# Tuning a nanobody against a Bacillales DUF309 protein

A tryptophan on one of the target's helices is the landmark of this site. Around it lie acidic side chains, lysines and a stretch of aliphatic and aromatic surface. The target is a DUF309 domain-containing protein from Bacillales, possibly just one domain of it, and the binder is a 113-residue nanobody.

Target sequence: MQRKYPEEYYQFFKKFNEGEYYECHDLLEEIWMIDKQNKFLQGLLQVAVAIYHFQTGNISGSRLLFHSAYKYLQPYRPKYWDLDLEPVIAYIEKALTYLPEEKRITIEEVKKINFPIVKLHLDEGE

Starting nanobody: DVQLVESGGGLVQPGGSLRLSCAASESGFIEYEPAWYRQGPGEQRELVAVIDDEQPGYYADSVKGRFTISRDNAKNMVYLLMSNLRPEDTAVYYCNRILGDPWGQGTQVTVSS

Computed backbone of the complex, before any changes:
Amino acid sequence: MQRKYPEEYYQFFKKFNEGEYYECHDLLEEIWMIDKQNKFLQGLLQVAVAIYHFQTGNISGSRLLFHSAYKYLQPYRPKYWDLDLEPVIAYIEKALTYLPEEKRITIEEVKKINFPIVKLHLDEGE
Amino acid sequence: DVQLVESGGGLVQPGGSLRLSCAASESGFIEYEPAWYRQGPGEQRELVAVIDDEQPGYYADSVKGRFTISRDNAKNMVYLLMSNLRPEDTAVYYCNRILGDPWGQGTQVTVSS
Repeated sequence: MQRKYPEEYYQFFKKFNEGEYYECHDLLEEIWMIDKQNKFLQGLLQVAVAIYHFQTGNISGSRLLFHSAYKYLQPYRPKYWDLDLEPVIAYIEKALTYLPEEKRITIEEVKKINFPIVKLHLDEGE
Repeated sequence: DVQLVESGGGLVQPGGSLRLSCAASESGFIEYEPAWYRQGPGEQRELVAVIDDEQPGYYADSVKGRFTISRDNAKNMVYLLMSNLRPEDTAVYYCNRILGDPWGQGTQVTVSS
């Protein structure tokens, strides 16, 4: 049975919700390469990579990518490809408030930050 | 196997300018989300610039207004124009995508009075 979207799109949400943000990059990159005009996929990919950069202590990279993702996802609000974008936008806004001012911190310092987590689910059938 | 070759680094005085270049061995590799990273002495690699096809790229706060990322898809090249350089910009500079593997050797930029 053929799904509505590429398999990598569904696997992205599985890996994202499992906290496997590095793998999320590869998954969305596969389908974004076919449709580089699709800024939705680019923005969604950037959310995962921004979280990964935070987890490795690269705060400036995390902040940069959260801002870029925020911009790229705006035209697709409120819903695109069966994903409700309002929780994503709200998450980006919240995550940005948790980033410290330093451009880089240690892994021990990362662990002390209760960084927000979001779970994303497709709303198929609407 | 993509090979990334960075060049254009060197020794420069504060306030100076440099243009870094990056060649990728496979065409198309840098057509989506090319980026520049840098690694200062004793530091980990940090993302400093990401290209944006339709407006100025995205930059780390420490370099915003001074650095410009660009690309030439026909030549399979990515560039970083650095101006008003400061001693804290001293680092090995690398090109890649926003989450990259593999890495080139980088190009050393040293800003010293």

Numbering runs sequentially along each chain rather than by an antibody scheme. All structures and binding effects here are model predictions, and experiments might show something different.

At the start, the nanobody's CDR1 lies against target W32 and its neighbors, CDR2 reaches target L64 through Y72, and CDR3 sits near target H25 and V49. Each candidate is compared with the best design so far, which I call the reference.

## 1. G100R

When G100R is modeled, the complex is destabilized. Binder G100, in CDR3, makes no lasting contact with the target, and the arginine variant has no reliable pose. A long side chain may not fit here, or the loop may need glycine's backbone freedom. The starting design stays the reference.

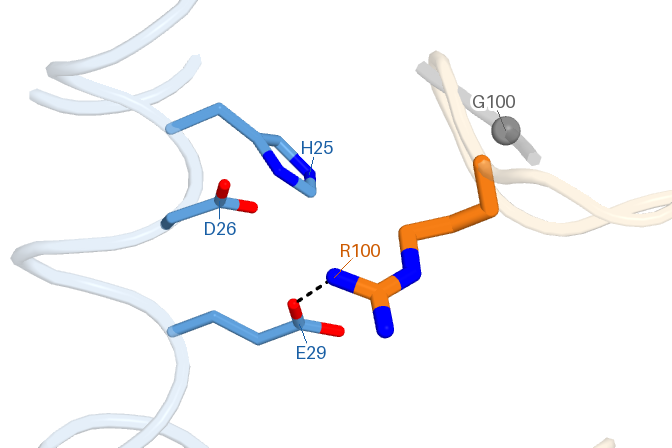
G100R beside target H25, D26 and E29, with the old side chain gray, the new one orange and target residues blue. Here and below, any dashes link polar atoms that lie close in one sampled model; the description keeps to bonds found in a majority of the models.

## 2. I30S

Compared with the reference, the binder carrying I30S shows a predicted gain in affinity. Neither isoleucine nor serine at this CDR1 position keeps a steady hold on the target, so contacts don't explain the gain. Perhaps a small polar residue suits the loop's shape or exposure better. I30S is carried forward.

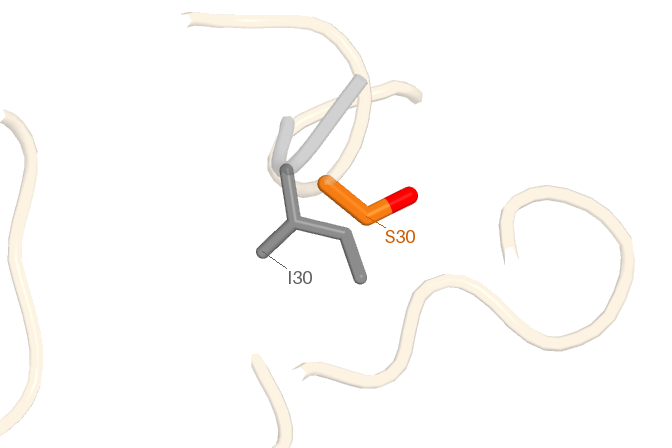
Close-up of I30S, with no target residue near enough to be drawn.

## 3. G100R

On the I30S background, the G100R variant is expected to bind much less tightly. The glycine now grazes target Y22, but with arginine the binder again finds no dependable placement. The change in CDR1 evidently does nothing to accommodate it, and G100 stays.

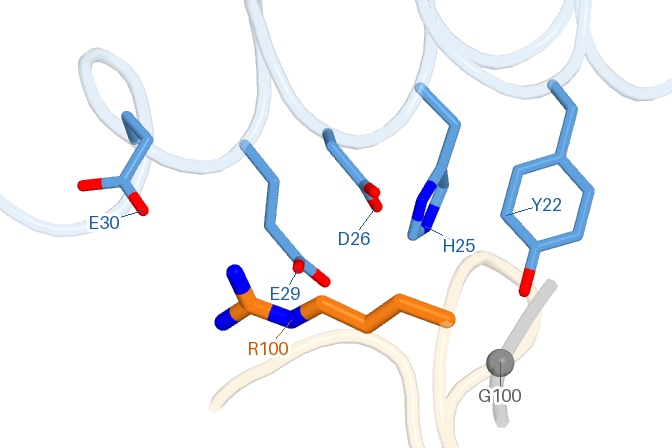
G100R laid onto the reference pose, near target Y22, H25, D26, E29 and E30.

## 4. L99E

Modeling L99E strongly destabilizes the complex. Binder L99, in CDR3, nestles among target Y22, H25, V49 and Y52, a largely aromatic and nonpolar group well suited to leucine. The glutamate variant cannot be placed with confidence, probably because burying a carboxylate there means stripping its water with little in return. The leucine is kept.

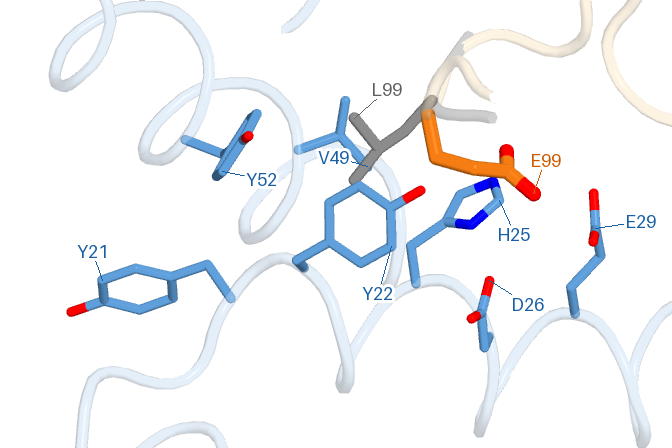
L99E overlaid on the reference pose, among target residues including Y22, H25, V49 and Y52.

## 5. E33L

With E33L, the binder shows essentially no change in predicted affinity. Binder E33, in CDR1, rests against target W32, Q42 and Q46 and hydrogen-bonds to both glutamines. Leucine keeps the packing with W32 and Q42 but cannot make those bonds. Its nonpolar surface, and the cheaper burial of an uncharged group, may offset the loss. The reference keeps E33.

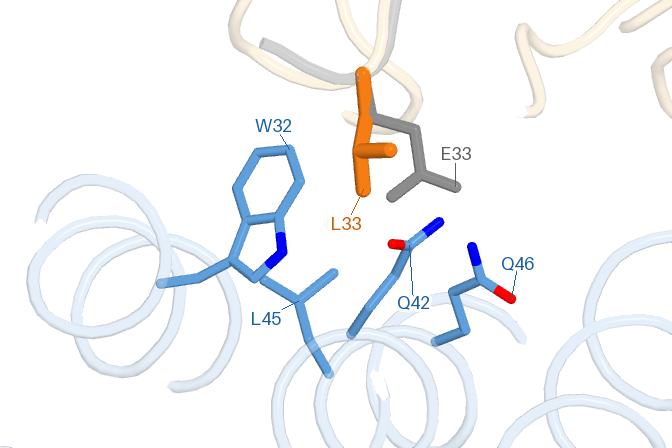
E33L with target W32, Q42, L45 and Q46.

## 6. R97W

The R97W variant is predicted to bind far more weakly than the reference. Binder R97, in CDR3, lies against target E29 and forms a salt bridge with it. Tryptophan removes the charge and adds a rigid ring, and no trustworthy pose results. Either change could be responsible, though a cation is the natural partner for this acidic patch. R97 stays.

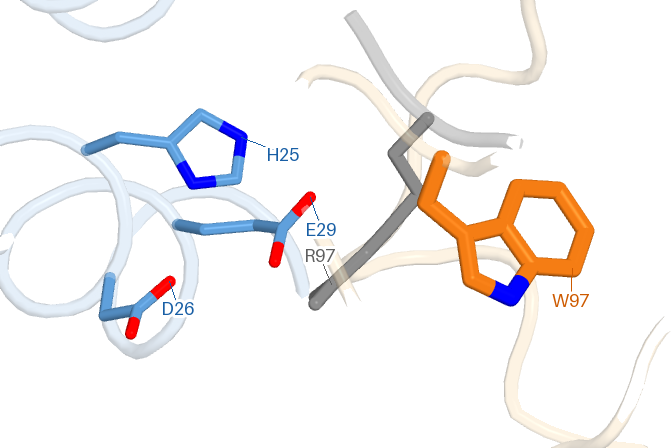
R97W superimposed on the reference pose, beside target H25, D26 and E29.

## 7. G100F

When G100F is modeled, the complex loses a great deal of stability. Glycine only brushes target Y22, and phenylalanine leaves the binder without a settled pose. Since a neutral ring fares as poorly as arginine on this background, bulk or backbone geometry seems a likelier problem than charge. The mutation is dropped.

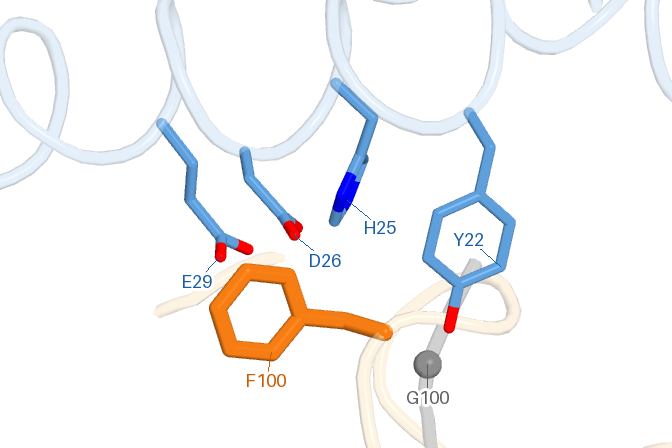
G100F laid onto the reference pose, near target Y22, H25, D26 and E29.

## 8. Y32M

Relative to the reference, Y32M leaves computed affinity about the same. In the reference, binder Y32 in CDR1 leans on target E29 and M33, while methionine touches only M33. This suggests that a flexible nonpolar chain can stand in for the ring. With nothing gained, the tyrosine remains.

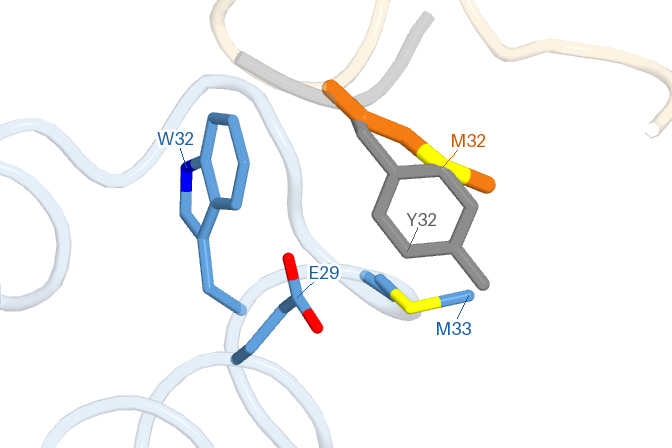
Y32M with target E29, W32 and M33.

## 9. E31G

The E31G variant is expected to bind much less tightly. Binder E31, in CDR1, forms a salt bridge with K36 on a target loop. Glycine removes that side chain, and the binding pose becomes uncertain. The lost charge pair is the obvious suspect, although glycine could also loosen CDR1. E31 is retained.

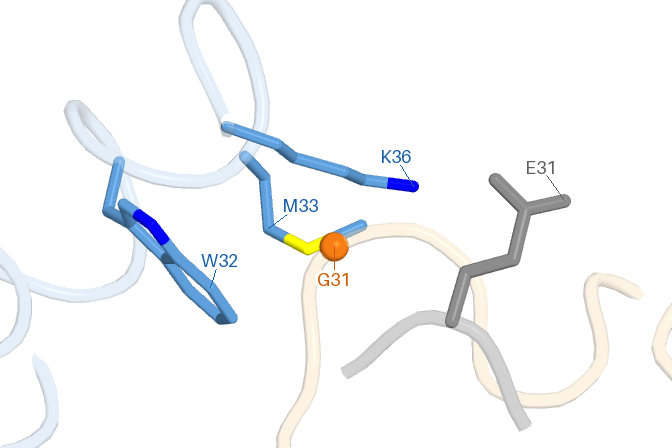
E31G overlaid on the reference pose, near target W32, M33 and K36.

## 10. Y32D

In the model, Y32D destabilizes the complex. The tyrosine's packing against target E29 and M33 gives way to a variant with no reliable pose. Aspartate is short, offers methionine little nonpolar surface and would bring negative charge close to E29, any of which could contribute. The reference is unchanged.

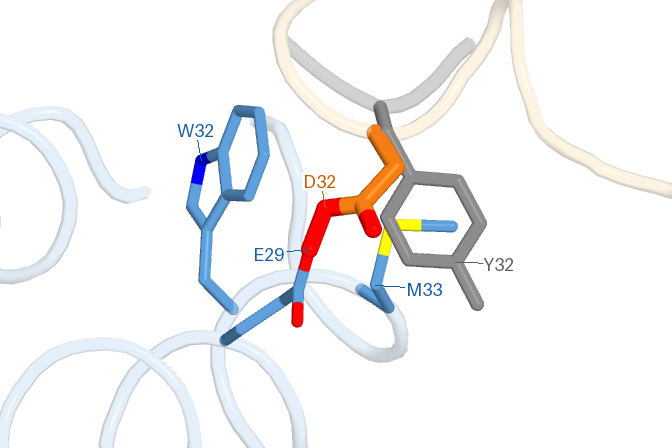
Y32D beside target E29, W32 and M33.

## 11. I98L

The binder carrying I98L shows no real shift in predicted affinity. Binder I98, in CDR3, packs against target H25, V49 and L65, and its backbone hydrogen-bonds to H53. Leucine retains only the L65 contact. The thinner contacts don't account for the tie, though both residues are aliphatic and of equal size. I98 stays.

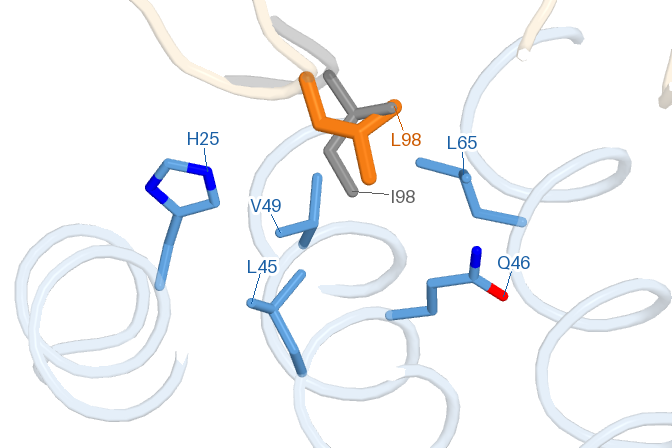
I98L among target H25, L45, Q46, V49 and L65.

## 12. Y58S

The Y58S variant is predicted to bind more tightly than the reference. Binder Y58, in CDR2, spreads across target L64, S68 and K71. Serine touches only L64, while binder E54 newly packs against target K39. Removing the ring may let CDR2 settle more comfortably, so a side chain with broad contact is not necessarily helping. Y58S joins I30S in the reference.

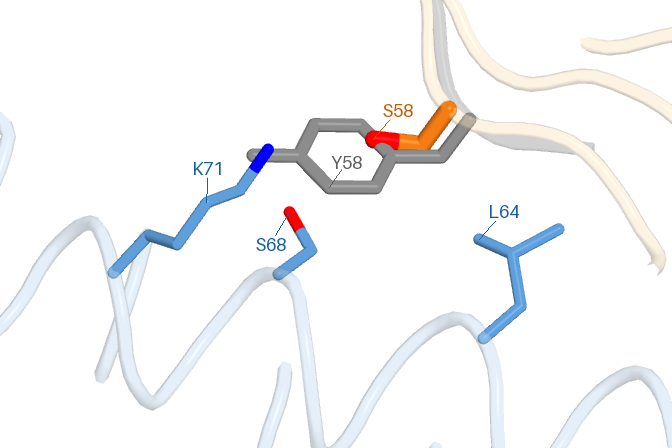
Y58S with target L64, S68 and K71.

## 13. G100R

When G100R is modeled alongside I30S and Y58S, the complex is greatly destabilized. Where glycine skims target Y22, arginine now packs against H25 and forms a salt bridge with D26. However, binder I98 loses both its backbone hydrogen bond to target H53 and its contact with L65. The arginine appears to gain its partners by displacing CDR3, which fits the idea that large residues disturb this loop. G100 is kept.

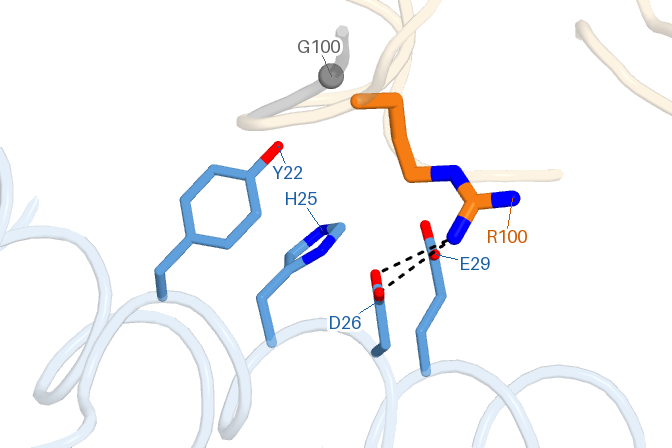
G100R with target Y22, H25, D26 and E29.

## 14. E31N

Against the reference, E31N brings a large loss of predicted affinity. Asparagine still touches target K36, but it is shorter than glutamate and neutral, so the salt bridge is gone. Together with E31G, this suggests that the charge pair matters and that mere contact cannot replace it. E31 stays.

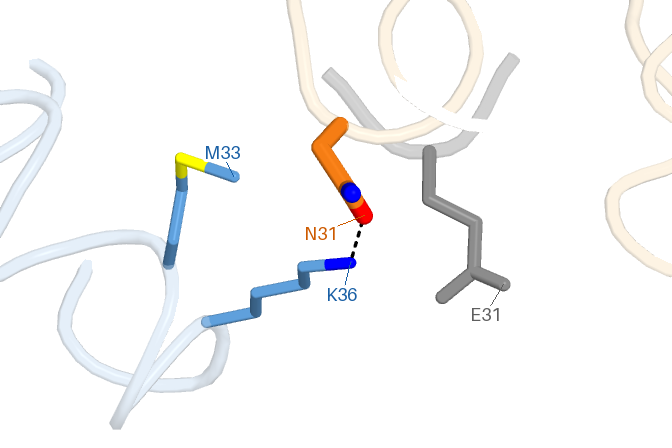
E31N beside target M33 and K36.

## 15. Y32L

The Y32L variant is expected to bind less tightly. Leucine keeps the tyrosine's contact with target M33 and loses the one with E29. Methionine does the same without a penalty, so the contacts don't explain the difference. Leucine's branched shape may fit less well, but the two are also tested on different backgrounds. Y32 remains.

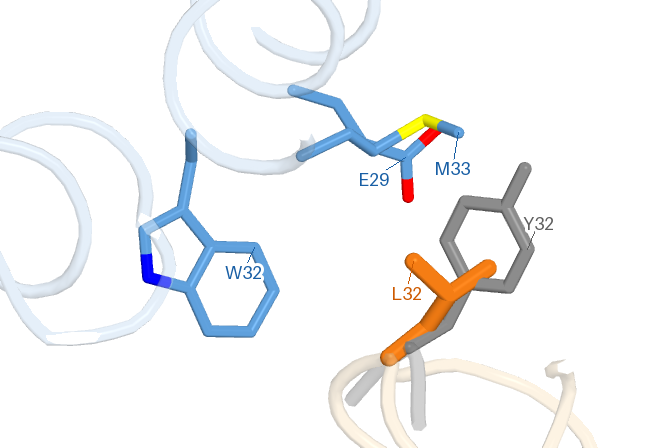
Y32L with target E29, W32 and M33.

## 16. D52T

Modeling D52T stabilizes the complex. Binder D52, in CDR2, forms a salt bridge with target K71 and both packs against and hydrogen-bonds to Y72. Threonine keeps only the packing.

The neighbors shift as well. Binder D53 gains contact with target K39 and hydrogen-bonds to Y72, including through its backbone, while binder E54 leaves K39 and binder Q55 leaves K71. The benefit probably comes from this rearranged loop, perhaps helped by less crowding of negative charges. D52T is carried forward.

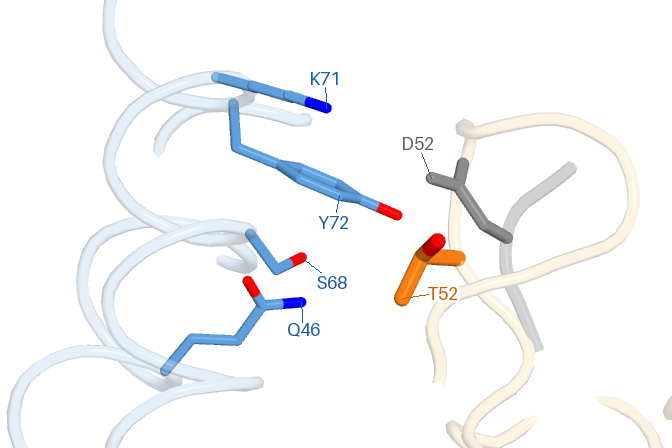
D52T with target Q46, S68, K71 and Y72.

## 17. D53T

Compared with the reference, the binder carrying D53T shows a steep drop in computed affinity. Binder D53 packs against target K39 and Y72, forms a salt bridge with K39 and hydrogen-bonds to Y72. Threonine preserves the hydrogen bonds but loses the packing and the salt bridge.

Elsewhere, binder E54 loses its salt bridge with target K71, and framework Q44 loses its hydrogen bond to target R104. The aspartate seems to help position the whole binder, and it is kept.

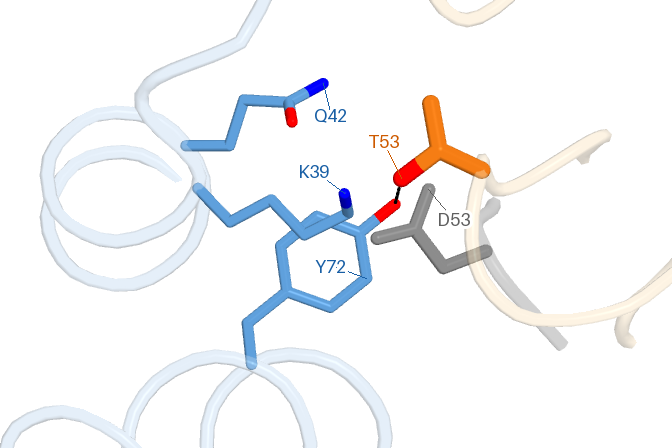
D53T with target K39, Q42 and Y72.

## The resulting design

The best design carries I30S, Y58S and D52T. It is predicted to bind far better than the starting nanobody, with a confidently modeled interface.

Final sequence: DVQLVESGGGLVQPGGSLRLSCAASESGFSEYEPAWYRQGPGEQRELVAVITDEQPGSYADSVKGRFTISRDNAKNMVYLLMSNLRPEDTAVYYCNRILGDPWGQGTQVTVSS

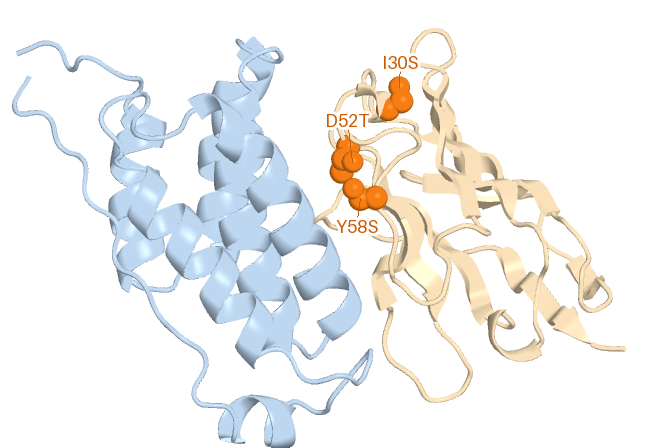
The whole final complex, with the target pale blue, the binder pale orange and side chains that differ from the start shown as orange spheres.

## What this target wants

The predictions favor matched charges: binder E31 for target K36, D53 for target K39 and R97 for target E29. Every neutral replacement tried at those positions carries a large predicted cost. Binder E54 also pairs with target K71, though it is never mutated.

In CDR3, they favor nonpolar L99 against target Y22, H25, V49 and Y52, isoleucine or leucine at 98, and glycine at 100. In CDR1, tyrosine or methionine suits binder position 32, and glutamate or leucine suits 33. Small, neutral polar residues are preferred at binder positions 30, 52 and 58.

The framework also takes part, although none of its positions is varied. Binder Y37 meets target H53, L47 meets G61 and L65, Q44 and R45 hydrogen-bond to R104, and E46 pairs with K103.

The predictions argue against bulk at binder position 100, glutamate at 99, and aspartate or leucine at 32. They also favor judging a salt bridge by what happens around it, since G100R adds one and lowers predicted affinity, while D52T gives one up and raises it.